CheW is a chemotaxis protein that couples bacterial receptors to the kinase CheA. The target here is a CheW from Gammaproteobacteria, and its site is a patch of beta strands and neighboring loops. The binder is a nanobody of 118 residues.

Target sequence: MDSESNMQSTNNLLDGVITDEDDEKYVGPSIRCVMFNLDSEVYGINVKKIREVLRVGAIRKVEGSAPSVLGVINVRGVIVTVVDTRLTYGLPTKPVDDLSRIIIVELDTDNIVGMMVDCVMEVKDIPESQFEPMSATKEGASRYLQGIAHYNGDVIVLIDVDSMFSGQT

Starting nanobody: EVQLVESGGGLVQAGGSLRLSCAASGSNAVFVVQRWYRQAPGKQRELVASIYLNGSTEYVDSVKGRFTISRDNAENTLYLQMNSLKPEDTAVYYCWDSEVSPSGDEYWGQGTQVTVSS

Predicted starting complex, target first:
């Protein structure tokens, strides 16, 4: 009988899938993400795509803009379009409150866009081993995702901002 | 509680160089934006340089090409390399950090004096 199974002190049976102590010493690659909420759901954006996070101030409405566009703001001389991220994920709008934030993202096109969200929570390093990439089929909202992570009992939705703002269809 | 401590200021002749450091301590805070500001006597505090979460940087026009903002995440330290210094760069230099958290707290250092003699 293998000594590993005798230990059971845990629950693992596979090489590389060991009880909690080894998991606390994860040394492989991770994705550093800023975590935010839309309602009770947790989302993440790779920090490499984020310039800054702003409190919500006055947003200048723009006539004829798409429904998800809240308007524009001036960030140190640069005009930045702000979108309602809730609408992208099929949620109704929500009034701005003290926890509301605008995440300023920088796209591969060097364009800068603001994402209004319910609350910015924290930064987490998500081990790539916890990351389940989305399927090869990129239809609907799923094409805006880098993947889904299961971390500490939470489901965290990782967003691909370049896909999100590429003129989605 | 996060504390920011600047160092590396001093007296230098025009054309010289200094490297400022800003060490952060006190918590495991991760910062969205880190900046250097400066304030000359009798003037308003002005932004000098910013480094963003994604590593991109911005500079006020008067220091572009002469100053470089950088950071060392392992040492939790922000830097400002100042080259080709001019008398008008004389000021107290402050680091500033903005935390990723629901409160979005901002932190200021106490400042370090830079004096550039002509």
């Amino acid at each position: 009988m293998d000594s590993e199974s005798n230990m059971q002190s845990t629950n693992n049976l596979l090489d590389g899938v060991i009880t909690d102590e080894d998991d606390e010493k994860y040394v492989g690659p991770s994705i550093r993400c800023v975590m935010f909420n839309l309602d009770s759901e947790v989302y993440g954006i790779n920090v490499k795509k984020i310039r800054e996070v702003l409190r919500v101030g006055a947003i200048r409405k723009v006539e004829g803009s798409a429904p998800s566009v809240l308007g524009v703001i001036n960030v140190r001389g640069v005009i930045v379009t702000v979108v309602d991220t809730r609408l992208t994920y099929g949620l109704p709008t929500k009034p701005v409150d003290d926890l509301s934030r605008i995440i300023i993202v920088e796209l591969d096109t060097d364009n800068i866009v603001g994402m209004m969200v319910d609350c910015v929570m924290e930064v987490k390093d998500i081990p790539e081993s916890q990351f389940e990439p989305m399927s090869a089929t990129k239809e609907g909202a799923s094409r805006y995702l880098q993947g889904i992570a299961h971390y500490n009992g939470d489901v965290i939705v990782l967003i691909d901002v370049d896909s999100m703002f590429s003129g989605q269809t | 509680e996060v504390q920011l401590v600047e160092s590396g200021g001093g007296l230098v002749q025009a054309g010289g160089s200094l490297r400022l450091s800003c060490a952060a301590s006190g918590s495991n805070a991760v910062f969205v934006v880190q900046r250097w500001y400066r304030q000359a006597p009798g003037k308003q505090r002005e932004l000098v340089a910013s480094i963003y979460l994604n590593g991109s940087t911005e500079y006020v026009d008067s220091v572009k090409g002469r100053f470089t903002i950088s950071r060392d995440n392992a040492e939790n330290t922000l830097y400002l390399q100042m080259n080709s210094l001019k008398p008008e760069d004389t000021a107290v230099y402050y680091c500033w950090d903005s935390e990723v958290s629901p409160s979005g707290d901002e932190y200021w250092g106490q400042g370090t004096q830079v004096t550039v003699s002509s």

Each effect described is a computer's assessment of a predicted interface, so neither structures nor outcomes are measured. Numbering is sequential along each chain, without an antibody scheme. Substitutions are always in the binder, and each mutant is compared with the reference, the best design so far.

At the start, the binder's CDR2 lies along target residues V47 to E52, with backbone hydrogen bonds to I50 and R51. CDR1 touches target E52, V53 and V123, while CDR3 reaches R55, R101 and the strand from C119 to V123. Binder R35 forms a salt bridge with target E52, and binder E58 with target R51 and R76.

The first mutant, V100L in CDR3, is predicted to bind worse. The valine packs against target E122 and V123, but with leucine the model finds no dependable placement for the binder. Leucine branches one carbon farther from the backbone, a shape that may fit this strand less well.

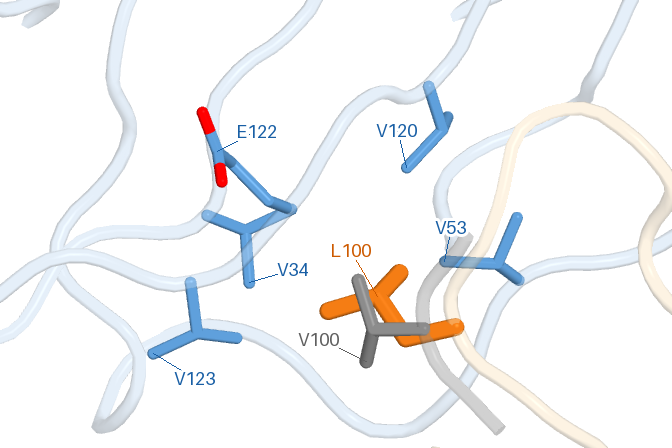
V100L beside target E122 and V123, with the old side chain gray, the new one orange and target residues blue. These views use one predicted model apiece and draw its polar contacts as dashes; the text counts only contacts that most of the models share.

N54D, in CDR2, is strongly disfavored by the calculation. The asparagine rests against target K48, I50 and R51, shares a backbone hydrogen bond with I50 and also bonds to E106. The mutant's pose is uncertain, but aspartate would plausibly put a negative charge beside the E106 carboxylate.

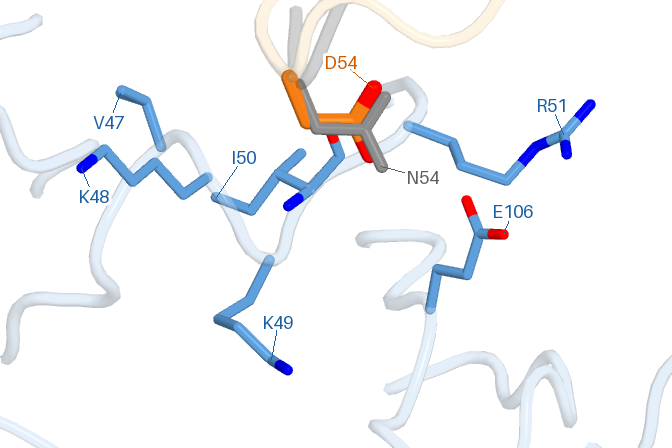
N54D laid onto the reference pose, near target K48, I50 and E106.

The combination V33L, S56R and P102S underperforms in silico. In the reference, V33 contacts target E52, S56 grazes R51 and E106, and P102 lies against C119 and M121 with its backbone bonded to R101. Losing proline's rigidity or bringing arginine near target R51 could each hurt, but no reliable complex emerges and the effects cannot be separated.

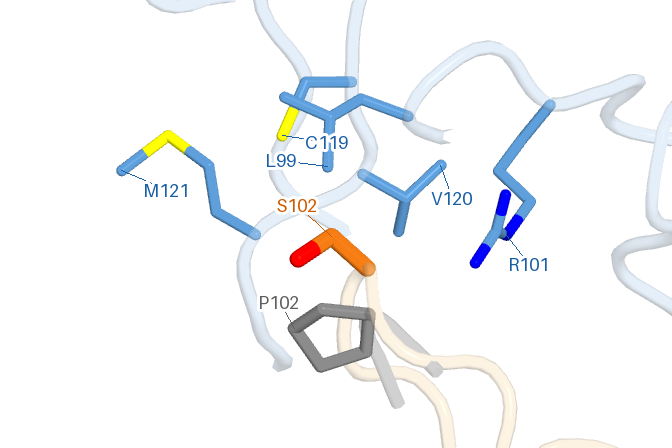
P102S with target R101, C119 and M121.

With Y52W in CDR2, the modelled interface deteriorates sharply. Tyrosine lies against target R51 and E52 and hydrogen-bonds to R76. Tryptophan yields no trustworthy pose, perhaps because its double ring is too large for the space among these long side chains.

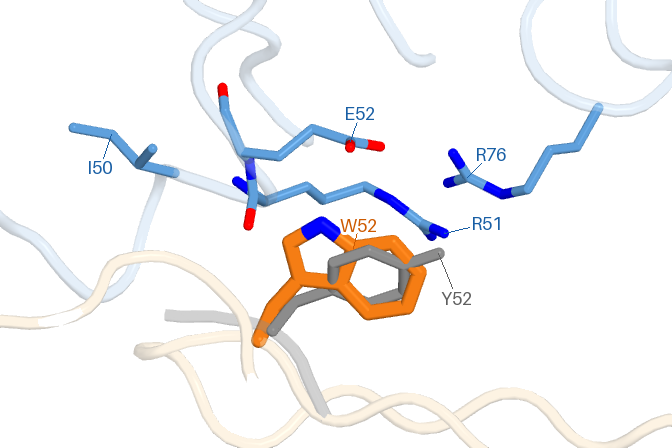
Y52W overlaid on the reference pose, among target R51, E52 and R76.

A mutant carrying V33I, Y52K and S56P is expected to be a much weaker binder. Its placement is unresolved. Lysine replaces the ring with a positive charge near target R51 and R76, a likely liability, although the larger residue at 33 or the proline's constraint on CDR2 could also contribute.

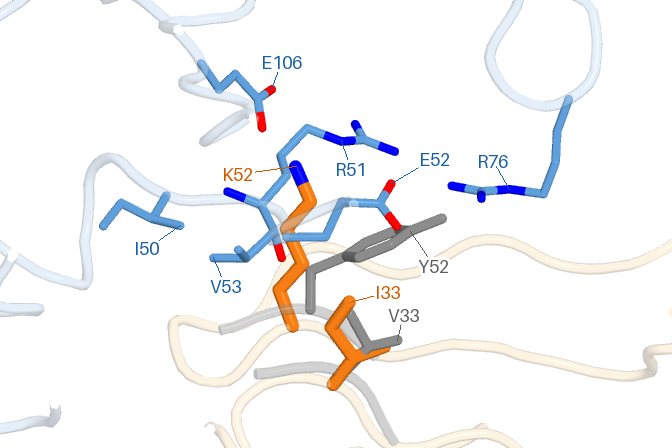
Y52K and V33I on the reference pose, with target R51, E52 and R76.

V30M, V32W and S103E together are predicted to bind worse. Originally V30 touches target V123, V32 touches E52 and V53, and the backbone of S103 bonds to R55. The larger CDR1 side chains may crowd the surface, but without a credible pose no single cause can be assigned.

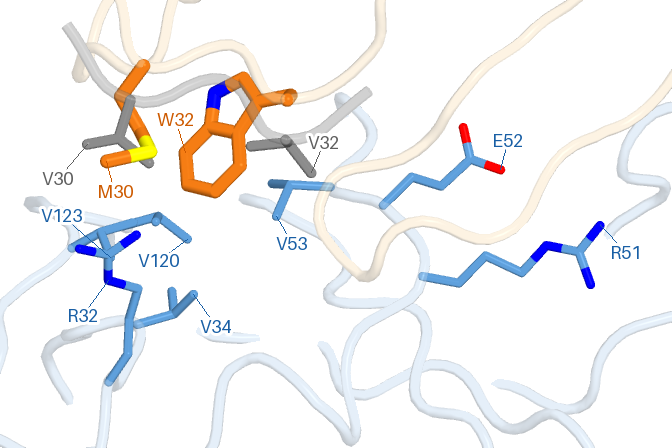
V32W and V30M near target E52, V53 and V123.

The calculation heavily disfavors Y52F, N54D and S101G in combination, and leaves the docking uncertain. Phenylalanine drops the hydroxyl near target R76, and glycine replaces a serine that only brushes V120 and M121. Since N54D is very costly alone, it could account for the result, which says little about its companions.

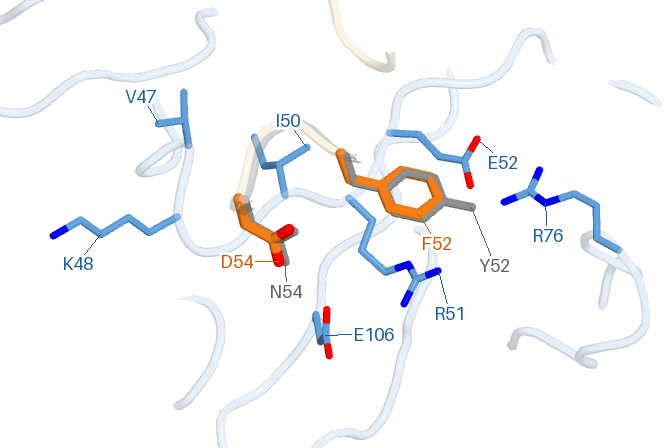
N54D and Y52F placed on the reference pose, near target R51, R76 and E106.

R35L, L53T and G104V jointly underperform by a wide margin in silico. The mutant, which has no settled pose, gives up the arginine that pairs with target E52 and shortens the leucine that covers V47 and I50. Either loss could matter, as could stiffening CDR3 at a glycine that skims target R55 and R101.

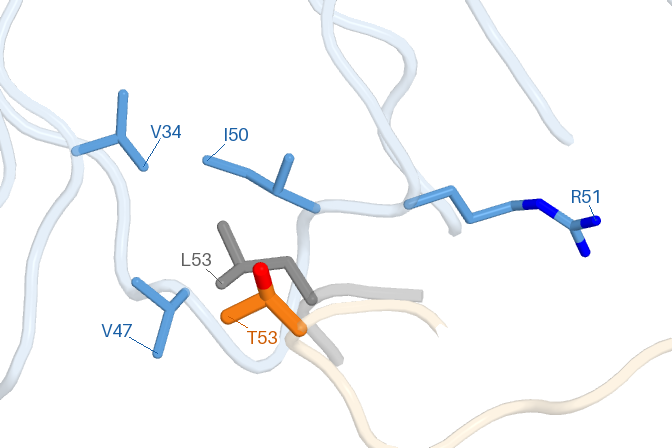
L53T superimposed on the reference pose, with target V47 and I50.

N54L is predicted to bind far worse. Leucine cannot reproduce the asparagine's side-chain hydrogen bonding near target E106, and the binder is no longer placed reliably. Taken with N54D, this suggests that the position suits a polar but uncharged residue.

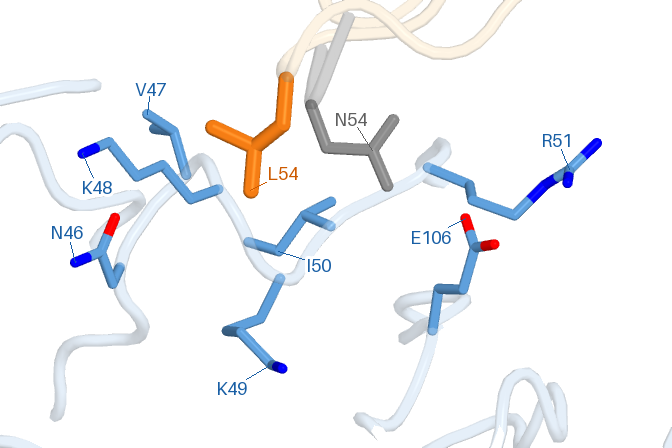
N54L shown on the reference pose, beside target K48, I50 and E106.

With Y52F alone, the modelled interface improves greatly. The ring keeps its contacts with target R51 and E52, and now packs against R76 instead of hydrogen-bonding to it. A plain ring may sit more comfortably against these side chains, though the contacts do not explain so large a gain. This mutant becomes the reference, showing how a useful substitution can be hidden by its companions.

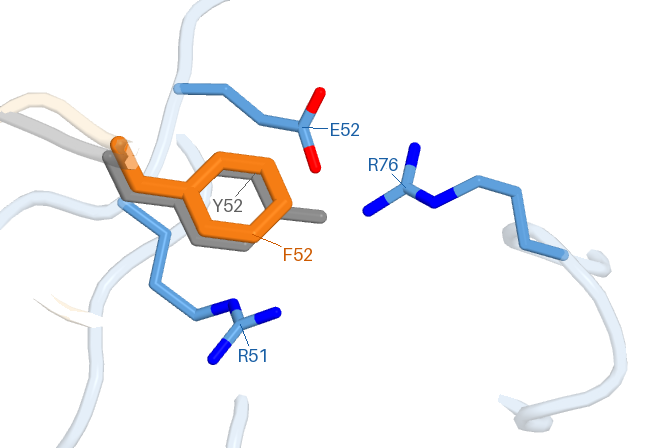
Y52F among target R51, E52 and R76.

Adding N54S, V100I and G104Q gives a mutant that outperforms the reference in silico. Serine packs less extensively than asparagine but keeps the bonds to target I50 and E106, and binder S56 now bonds to E106 too. Isoleucine retains valine's branching and contacts while reaching target V34. Glutamine preserves the backbone bond to target R55, leans on V53, and adds hydrogen bonds to the V53 backbone and R101. Any of these may help, and all three are carried forward.

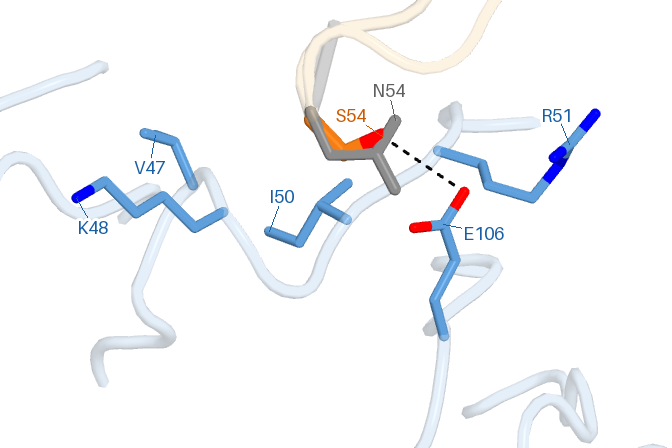
N54S with target K48, I50 and E106.

I100L, P102S and Q104E together are expected to make a much weaker binder, and no convincing pose is found. Leucine changes the shape presented to target V34, E122 and V123, and serine removes the ring lying on C119 and M121. Glutamate, unlike glutamine, cannot donate a side-chain hydrogen bond to the V53 backbone. Each is a plausible cost.

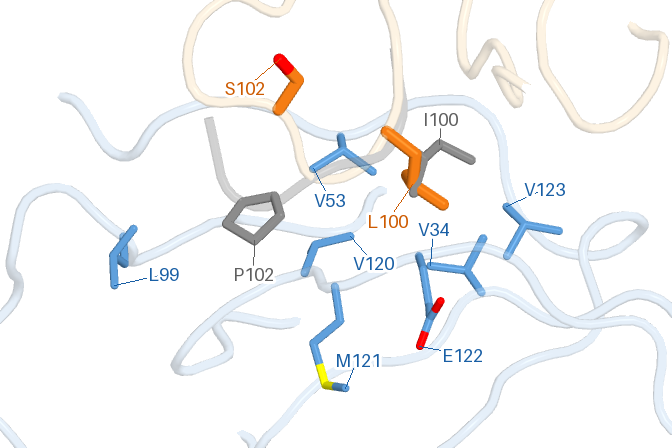
I100L and P102S laid onto the reference pose, near target V34, M121, E122 and V123.

The modelled interface deteriorates markedly with V32F, F52Y and Q104G, and the pose becomes doubtful. Phenylalanine adds bulk where V32 meets target E52, while glycine forfeits the glutamine's side-chain bonds. Restoring tyrosine reverses a large gain, so it probably carries part of the loss.

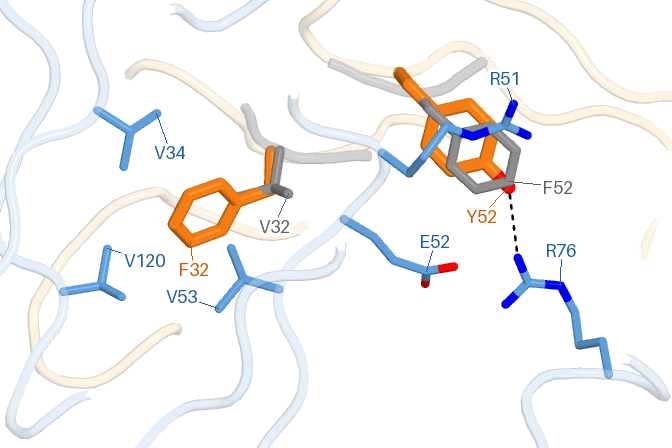
F52Y and V32F near target R51, E52, V53 and R76.

V30T, F31K and V33P, all in CDR1, are favored by the calculation. Position 30 trades contact with target V123 for backbone and side-chain hydrogen bonds to target R32. F31 had no consistent partner, whereas lysine forms a salt bridge with target D125 and packs on V123 and R32, despite sharing the latter's charge. Proline leaves target E52 and only grazes R51, and binder Q104 loses its packing on V53. The new polar contacts seem the likeliest benefit, and this mutant is the new reference.

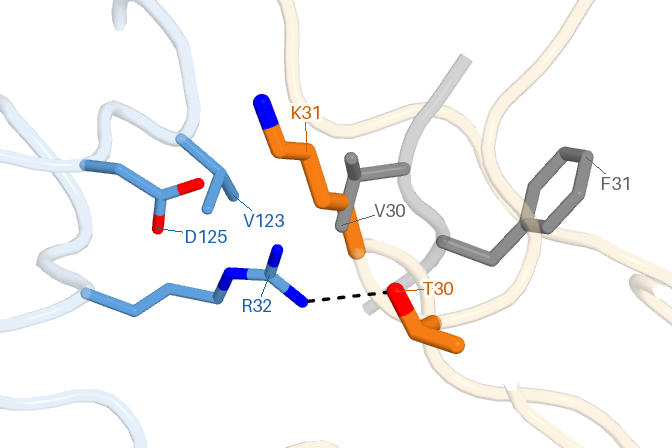
F31K and V30T with target R32, V123 and D125, the old binder laid onto the new pose.

F52N is predicted to bind much worse. Asparagine lacks the broad face that phenylalanine sets against target R51, E52 and R76, and the model cannot position the mutant with confidence. The substitutions at 52 together suggest a preference for a single nonpolar ring.

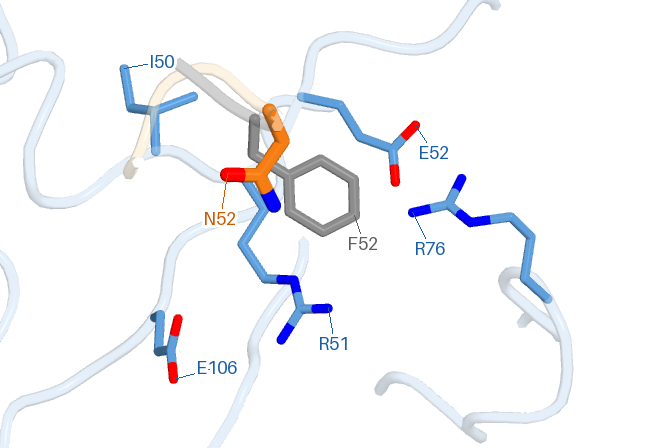
F52N beside target R51, E52 and R76.

I100W is strongly disfavored by the calculation. In the current reference, isoleucine contacts target V53, E122 and V123. Tryptophan keeps these and adds V34, V120 and a backbone bond to R101. Elsewhere, however, binder T30 loses a hydrogen bond to target R32, K31 its packing on V123, and P102 its bond to R101. The bulky ring appears to disturb its neighbors, so more contact at one position need not mean a better interface.

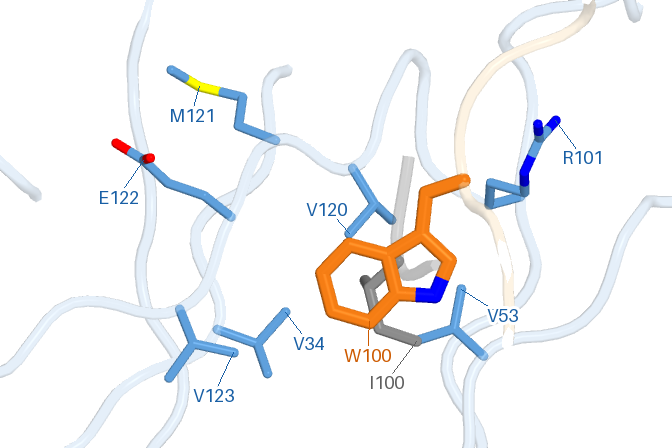
I100W with target V34, V53, V120 and V123, the old binder overlaid on the new pose.

The reversion P33V leaves predicted binding about the same. Valine regains contact with target E52, where proline only skims R51, so that contact seems to matter little. The earlier CDR1 gain therefore probably comes from T30, K31 or both. The reference keeps its proline.

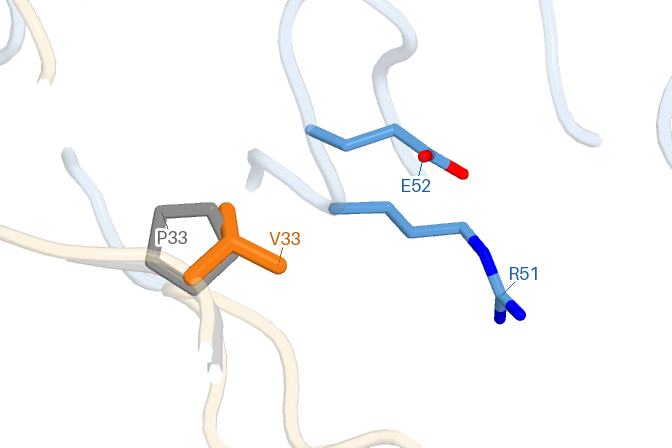
P33V near target R51 and E52.

The best design overall carries V30T, F31K, V33P, Y52F, N54S, V100I and G104Q. It is predicted to bind far better than the start, and its interface is modelled with confidence.

Final sequence: EVQLVESGGGLVQAGGSLRLSCAASGSNATKVPQRWYRQAPGKQRELVASIFLSGSTEYVDSVKGRFTISRDNAENTLYLQMNSLKPEDTAVYYCWDSEISPSQDEYWGQGTQVTVSS

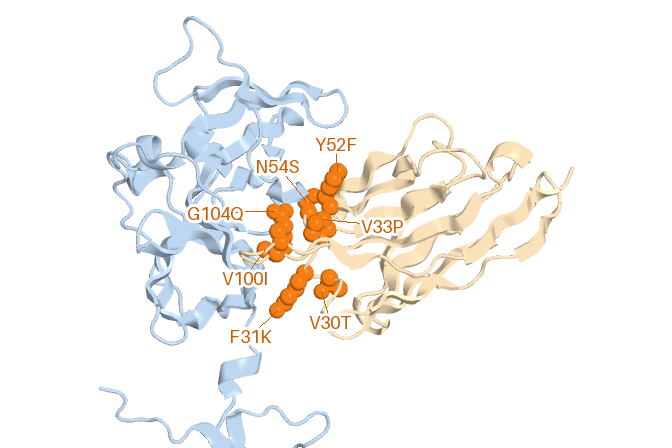
The final complex, with the target pale blue, the binder pale orange and the side chains that differ from the start as orange spheres.

For this target, the predictions most clearly favor phenylalanine at binder position 52, against target R51, E52 and R76. They favor a small, neutral, polar residue at 54 near target E106, with the CDR2 backbone bonded to the stretch from V47 to R51. At 100, they favor a compact beta-branched side chain against target E122 and V123.

Support for T30 and K31, facing target R32 and D125, and for Q104, bonded to V53 and R101, comes only from combined substitutions. Binder R35 and E58 supply salt bridges and L53 and P102 supply packing throughout, although none is tested alone. Position 33 accepts proline or valine. The calculations argue against tryptophan, asparagine or tyrosine in place of F52, aspartate or leucine at 54, and leucine or tryptophan at 100.